Side-chain replacements in a minibinder against a Lar family restriction alleviation protein

The binder covered a surface built mostly from β-strands and their connecting loops on the target, a Lar family restriction alleviation protein from the Rhizobium/Agrobacterium group. This surface presented exposed tyrosines, a methionine, lysines and small polar side chains, and the 78-residue binder lay against it through its first and third helices. All structures and outcomes here were computed, with each verdict resting on a prediction of the interface and none on a measurement.

Target sequence: MTETLLPCPFCGDKAQIEKWHGGQPDRHMVSCWNTDCDHDPRVIAETRAEAVQKWNRRAMMIVLECGGEAPLVYGLSPVQSLMKDVGGLDKAAQVTFDDIRAANDRIDAARRHLGDLVSRAFPPGKEIRWQYGNYVQRGVVTSLGMTGSINARNSKTGKAVSIYWSQILEVSHDPL

Starting binder sequence: GMSFDEAMDELLDLLDETYLEIEEVAQNGGSIEEMMEVYMERREEAEKYMEMFDYDEDFRNAVRDFRNQVMEFMRDVQ

Co-folded model of the target and the binder:
């Protein structure tokens, strides 16, 4: 059974393993390779196998819990994330459950509205572009996807694909 | 061996196919955990292409952009 290091759950870059010499006896550390990672996650264990298993378990749990965005944010739901934006849970003593419920209802309504807008903005037959790194992909919309997604046919490969709206490039003119 | 451009083309194909598969799990009522398992399996396949070229920045950036797309989708469908 081959066990590989999962990518960093925060920035998506390669994880690395090395001997860690900050304590006795020598141990093994798995960390994010990206020196610009905002979170710089690390796991230390007695053996290489333990360090890898611990990292992969934590990486999976962080991605599941936080959507891969903010592991130091206590795994907040959309409602709890909104509460963070308006002054945090520690300062929410004067906030009612009805206030929280209303905020959650507004989020749900906004998601439905987003889906409606996306489906109207990208009708079947519309040419779209999306980008991975420096590589622009092209396709033609075929049908509606789930909320926020568009089904298309990749023009290069001829294959059916789906793209989240935020990856779709706006039309622009190439400057000289 | 496979050229840089050939490996990049295959990676981009894999990313497109992976997102479609993840969306399909969601359409069928699958959980975030199930979607993430698909992502992680396909991420492992992507790793093979990245390893061929010593994790060249172009490959890493493409996978990062794809990861962000998947995470935005998962956040919005829960």
């Amino acid at each position: 059974m081959t066990e590989t290091l999962l990518p960093c759950p925060f920035c998506g870059d390669k994880a690395q393993i090395e001997k860690w010499h900050g304590g006795q006896p020598d141990r093994h550390m798995v960390s994010c390779w990206n020196t610009d990672c905002d979170h710089d996650p690390r796991v230390i264990a007695e053996t290489r196998a333990e360090a890898v298993q611990k990292w992969n378990r934590r990486a999976m749990m962080i991605v599941l819990e936080c959507g891969g965005e903010a592991p130091l944010v206590y795994g907040l739901s959309p409602v709890q994330s909104l509460m963070k934006d308006v002054g945090g849970l520690d300062k929410a003593a004067q906030v009612t459950f009805d206030d929280i419920r209303a905020a959650n209802d507004r989020i749900d309504a906004a998601r439905r509205h987003l889906g409606d807008l996306v489906s109207r903005a990208f009708p079947p037959g519309k040419e779209i572009r999306w980008q991975y790194g420096n590589y622009v992909q092209r396709g033609v919309v075929t049908s509606l996807g789930m909320t926020g997604s568009i089904n298309a046919r990749n023009s290069k490969t001829g294959k059916a694909v789906s793209i989240y709206w935020s990856q779709i490039l706006e039309v622009s003119h190439d400057p000289l | 061996g496979m050229s840089f451009d050939e490996a990049m083309d295959e990676l981009l194909d894999l990313l497109d196919e992976t997102y479609l598969e993840i969306e399909e799990v969601a359409q069928n009522g699958g959980s975030i955990e199930e979607m993430m398992e698909v992502y992680m399996e396909r991420r492992e396949e992507a790793e093979k292409y990245m390893e061929m070229f010593d994790y060249d920045e172009d490959f890493r950036n493409a996978v990062r952009d794809f990861r962000n797309q998947v995470m935005e989708f998962m956040r919005d469908v829960q």

Each candidate carried one replacement in the binder and was compared with the working design, the best sequence up to that point.

Owing to the replacement of L with I at position 20, the predicted complex weakened sharply. Binder L20, in the first helix, had rested against target A160 and V161, whereas the candidate could not be placed on the target with confidence. Isoleucine is as hydrophobic as leucine but branches closer to the backbone, so shape was the likely problem. L20 was retained.

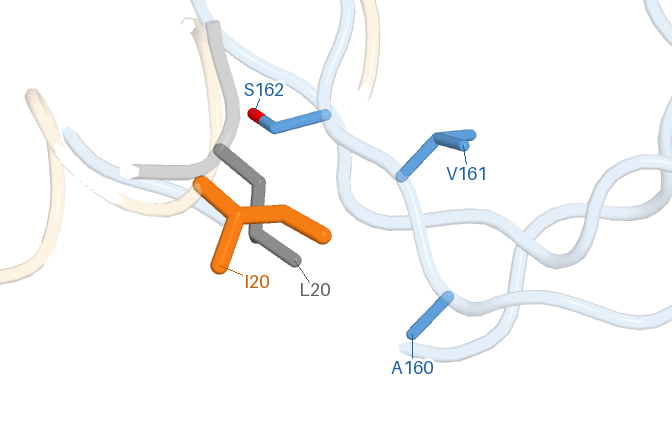
L to I at position 20, overlaid on the earlier pose, with the old side chain in gray, the new one in orange, and target A160, V161 and S162 in blue. In every panel, a dashed line is a polar contact in that particular model; only those that persist from model to model count as bonds in the text.

Further along the first helix, Q to I at position 27 greatly weakened predicted binding. Binder Q27 had lain against target M146, and no reliable pose emerged with isoleucine. Although a hydrophobic residue might seem a natural partner for methionine, this spot may have suited the longer, more flexible glutamine, which was kept.

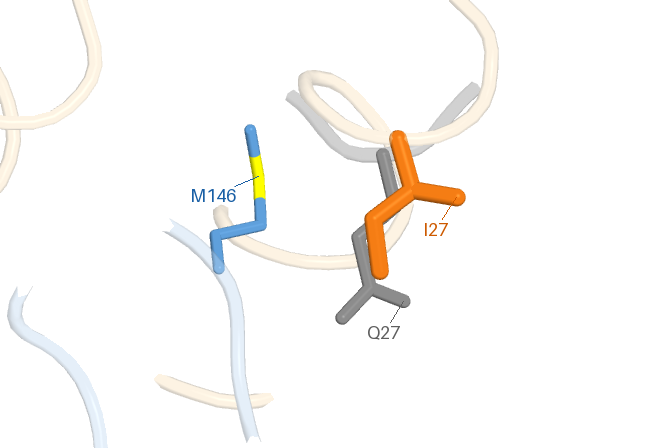
Q to I at position 27, overlaid on the earlier pose, beside target M146.

The candidate with F to K at position 66 was set against the working design, and its predicted binding was far inferior. Binder F66, in the third helix, had packed against target Y132, while the lysine version had no dependable binding mode. Exchanging an aromatic ring for a charged chain probably removed hydrophobic cover from that tyrosine and may also have disturbed the binder's own core. F66 stayed.

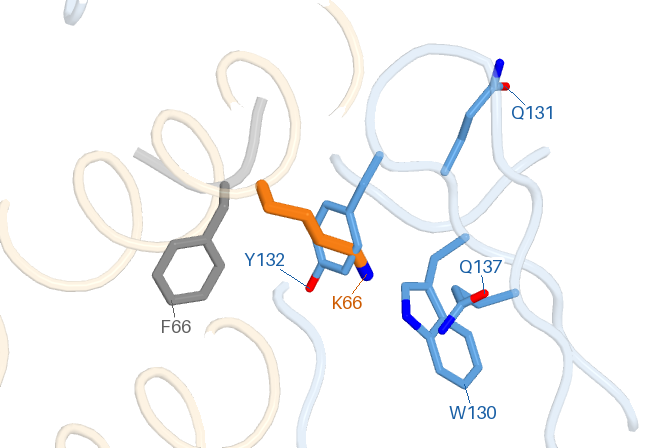
F to K at position 66, overlaid on the earlier pose, near target W130, Q131, Y132 and Q137.

With Q replaced by I at position 69, the modelled complex became much weaker. From the third helix, binder Q69 had hydrogen-bonded to target Y132 and the backbone of target Y164, while also touching Y164 and Q167. The candidate's placement was uncertain, plausibly because isoleucine has neither the reach nor the amide to make those bonds. The replacement was discarded.

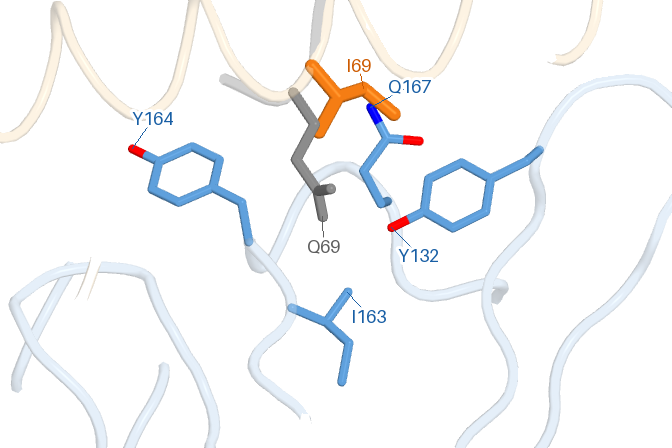
Q to I at position 69, overlaid on the earlier pose, among target Y132, I163, Y164 and Q167.

Earlier in the third helix, A to V at position 62 greatly strengthened predicted binding. Binder A62 had touched only target Y132, but valine reached both Y132 and Y135. The added methyl groups appeared to fill space beside these rings, a good setting for a compact hydrophobic residue. The gain came even though binder L15 lost contact with target Y132 and binder D58 lost its hydrogen bond to target N134. This candidate became the working design.

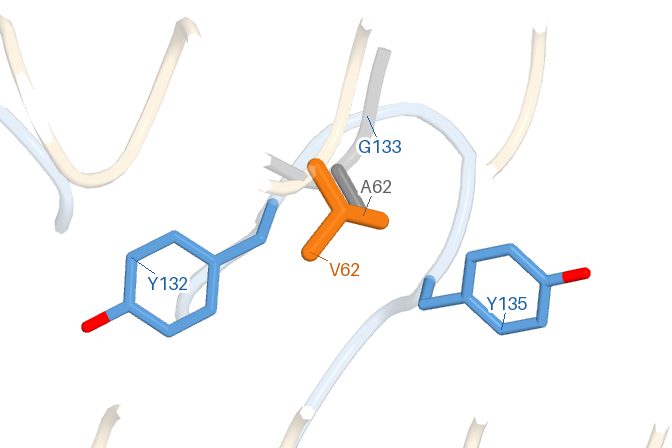
A to V at position 62, with target Y132, G133 and Y135.

The candidate with Q to S at position 69 was compared with the new working design and was predicted to bind far more poorly. Binder Q69 had still linked target Y132 to the backbone of target Y164, and serine yielded no trustworthy pose. Taken with the isoleucine result, this suggested that neither hydrophobic bulk nor a short polar group could stand in for a long side chain with a hydrogen-bonding tip. Q69 remained.

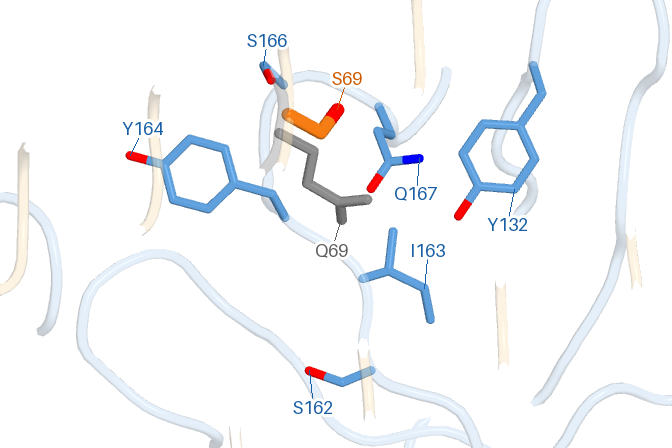
Q to S at position 69, with target Y132, S162, I163, Y164, S166 and Q167.

As a result of R to E at position 67, the predicted complex weakened. Binder R67, in the third helix, had touched target P9 and hydrogen-bonded to its backbone, a bond that a charged glutamate cannot donate. Binder E67 touched target L72 instead, and the pose moved. Binder E33 gained a salt bridge to target R57, and binder M36 and Y39 met target M61 and M60, respectively, while binder D58 left target Y135. The new contacts, like that with P9, lay outside the main binding surface, so they offered only a doubtful explanation. R67 was kept.

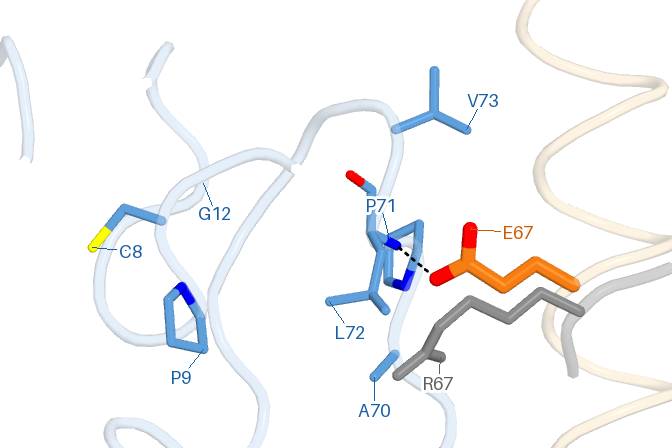
R to E at position 67, with target residues including P9, P71 and L72.

Also in the third helix, M to Q at position 71 left predicted binding essentially as it was. Binder M71 had only grazed target V63, and glutamine found no consistent partner. The pose shifted, but there seemed to be little interaction to lose by making this position polar. The working design was unchanged.

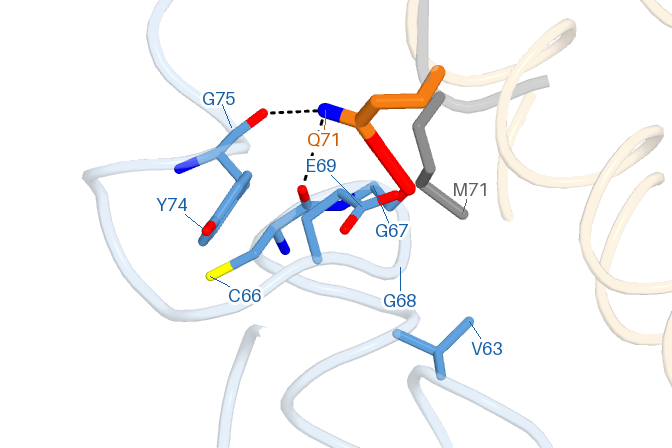
M to Q at position 71, with target residues including V63, C66 and Y74.

The candidate with L to I at position 12 was judged against the working design, and its predicted binding was indistinguishable. Binder L12, in the first helix, had packed against target Y132 and Y135. In a shifted pose, isoleucine kept Y135 and exchanged Y132 for target Q137. This site apparently accommodated either hydrophobic shape, unlike position 20, but the replacement offered no advantage and was not adopted.

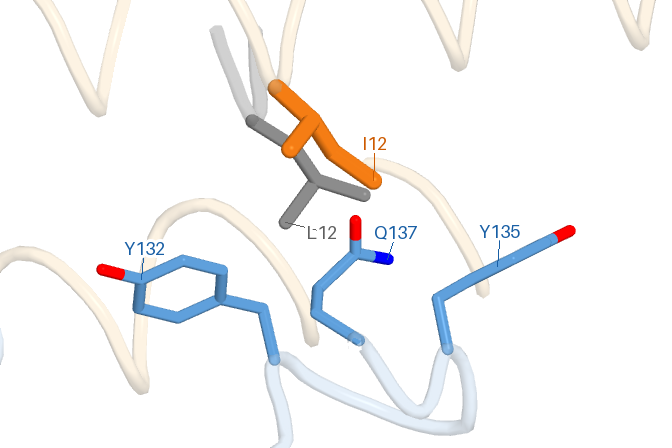
L to I at position 12, with target Y132, Y135 and Q137.

Following the replacement of D with H at position 9, the computed complex weakened severely. Binder D9, early in the first helix, had formed a salt bridge with target K156, and the histidine candidate could not be positioned reliably. Histidine carries no negative charge, so loss of the pairing with lysine was the likely cause. D9 was retained.

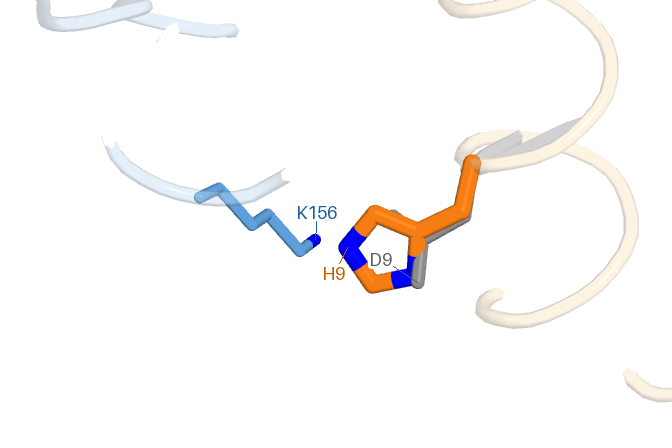
D to H at position 9, overlaid on the earlier pose, beside target K156.

In the first helix, E to D at position 23 weakened predicted binding. Binder E23 had hydrogen-bonded to target S162 and the backbone of target M146, and had also packed against M146. Aspartate still bonded to and touched S162 but no longer engaged M146. Because the charge was the same, the shorter reach probably accounted for the loss, and E23 stayed.

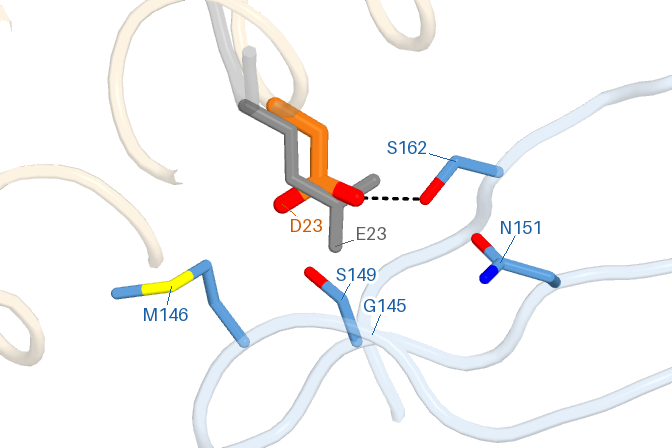
E to D at position 23, with target G145, M146, S149, N151 and S162.

When the candidate with F to H at position 73 was set beside the working design, its predicted binding was inferior. Binder F73, late in the third helix, had contacted both target M146 and Y164, whereas histidine kept only Y164. As the pose shifted, binder E23 moved its hydrogen bond from target S162 to S149 and came to rest against target G145 and S162. The smaller, more polar ring seemed a poorer partner for the methionine, and F73 was kept.

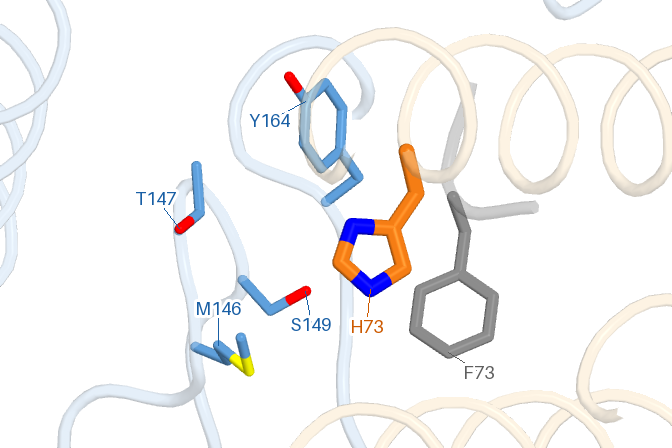
F to H at position 73, with target M146, T147, S149 and Y164.

After F was replaced with V at position 4, the modelled complex held together about as well as before. Binder F4, near the start of the first helix, had merely brushed target Y135, and valine made no persistent contact. The ring evidently added little at this edge of the interface. The replacement was not carried forward.

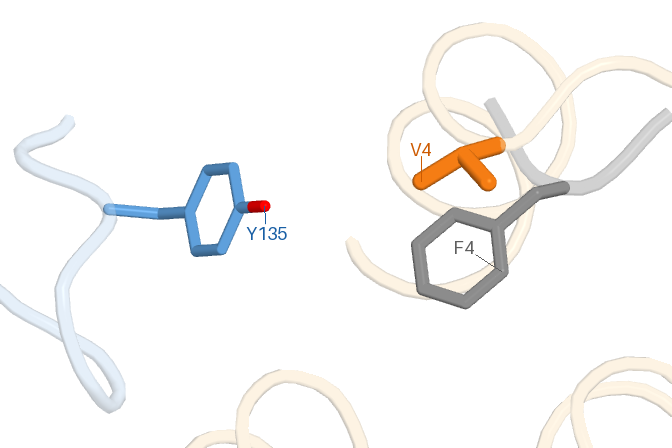
F to V at position 4, near target Y135.

In the binder's C-terminal loop, V to A at position 77 made no appreciable difference to predicted binding. Binder V77 had leaned on target M146, while alanine only skimmed target T147 in a shifted pose. The valine contact therefore appeared dispensable, perhaps because other binder residues also covered M146. The working design kept V77.

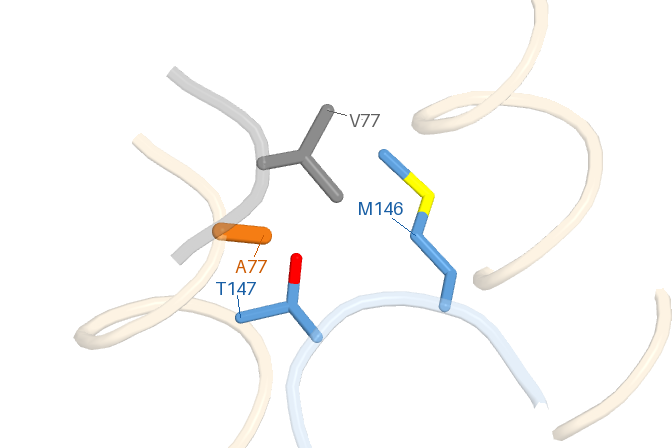
V to A at position 77, with target M146 and T147.

The candidate with Y to R at position 19 was weighed against the working design, and its predicted binding was superior. From the first helix, binder R19 hydrogen-bonded to target S149 and packed against target S162, just as Y19 had, so its own contacts did not explain the gain. The pose shifted, with binder E23 gaining a hydrogen bond to S149 and packing against S162, while binder D58 lost contact with target Y135. Arginine may have helped to orient E23, one helical turn away, although similar E23 contacts had not rescued the H73 candidate. This candidate became the working design.

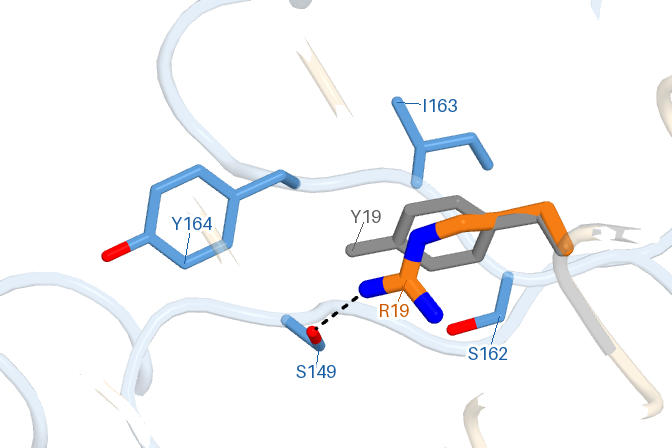
Y to R at position 19, with the old binder overlaid on the new pose, beside target S149, S162, I163 and Y164.

The best design overall thus combined A to V at position 62 with Y to R at position 19. Its interface was modelled with confidence, and it was predicted to bind far better than the starting design.

Final binder sequence: GMSFDEAMDELLDLLDETRLEIEEVAQNGGSIEEMMEVYMERREEAEKYMEMFDYDEDFRNVVRDFRNQVMEFMRDVQ

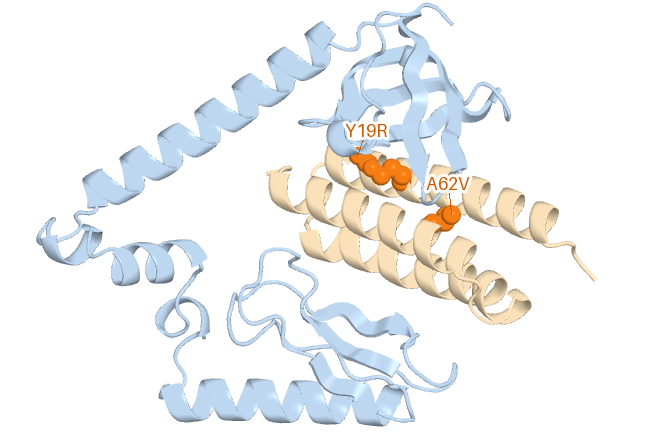
The whole final complex, with the target in pale blue, the binder in pale orange, and the side chains that differ from the start as orange spheres.

Against this target, the predictions favored hydrophobic cover for the exposed tyrosines and methionine, combined with polar side chains long enough to reach their partners. Binder V62 and F66 covered target Y132, with V62 extending to Y135, while binder F73 spanned target M146 and Y164 and binder L20 fitted against target A160. The preferred polar residues were binder D9 opposite target K156, binder R19 and E23 near target S149 and S162, binder Q27 against target M146, and binder Q69 between target Y132 and the Y164 backbone. Binder positions 4, 12, 71 and 77 tolerated the replacements tried. The predictions argued against isoleucine at binder positions 20, 27 and 69, shortening the polar side chains at 23 and 69, making the aromatic positions 66 and 73 charged or polar, removing the acid at 9, and reversing the charge at 67.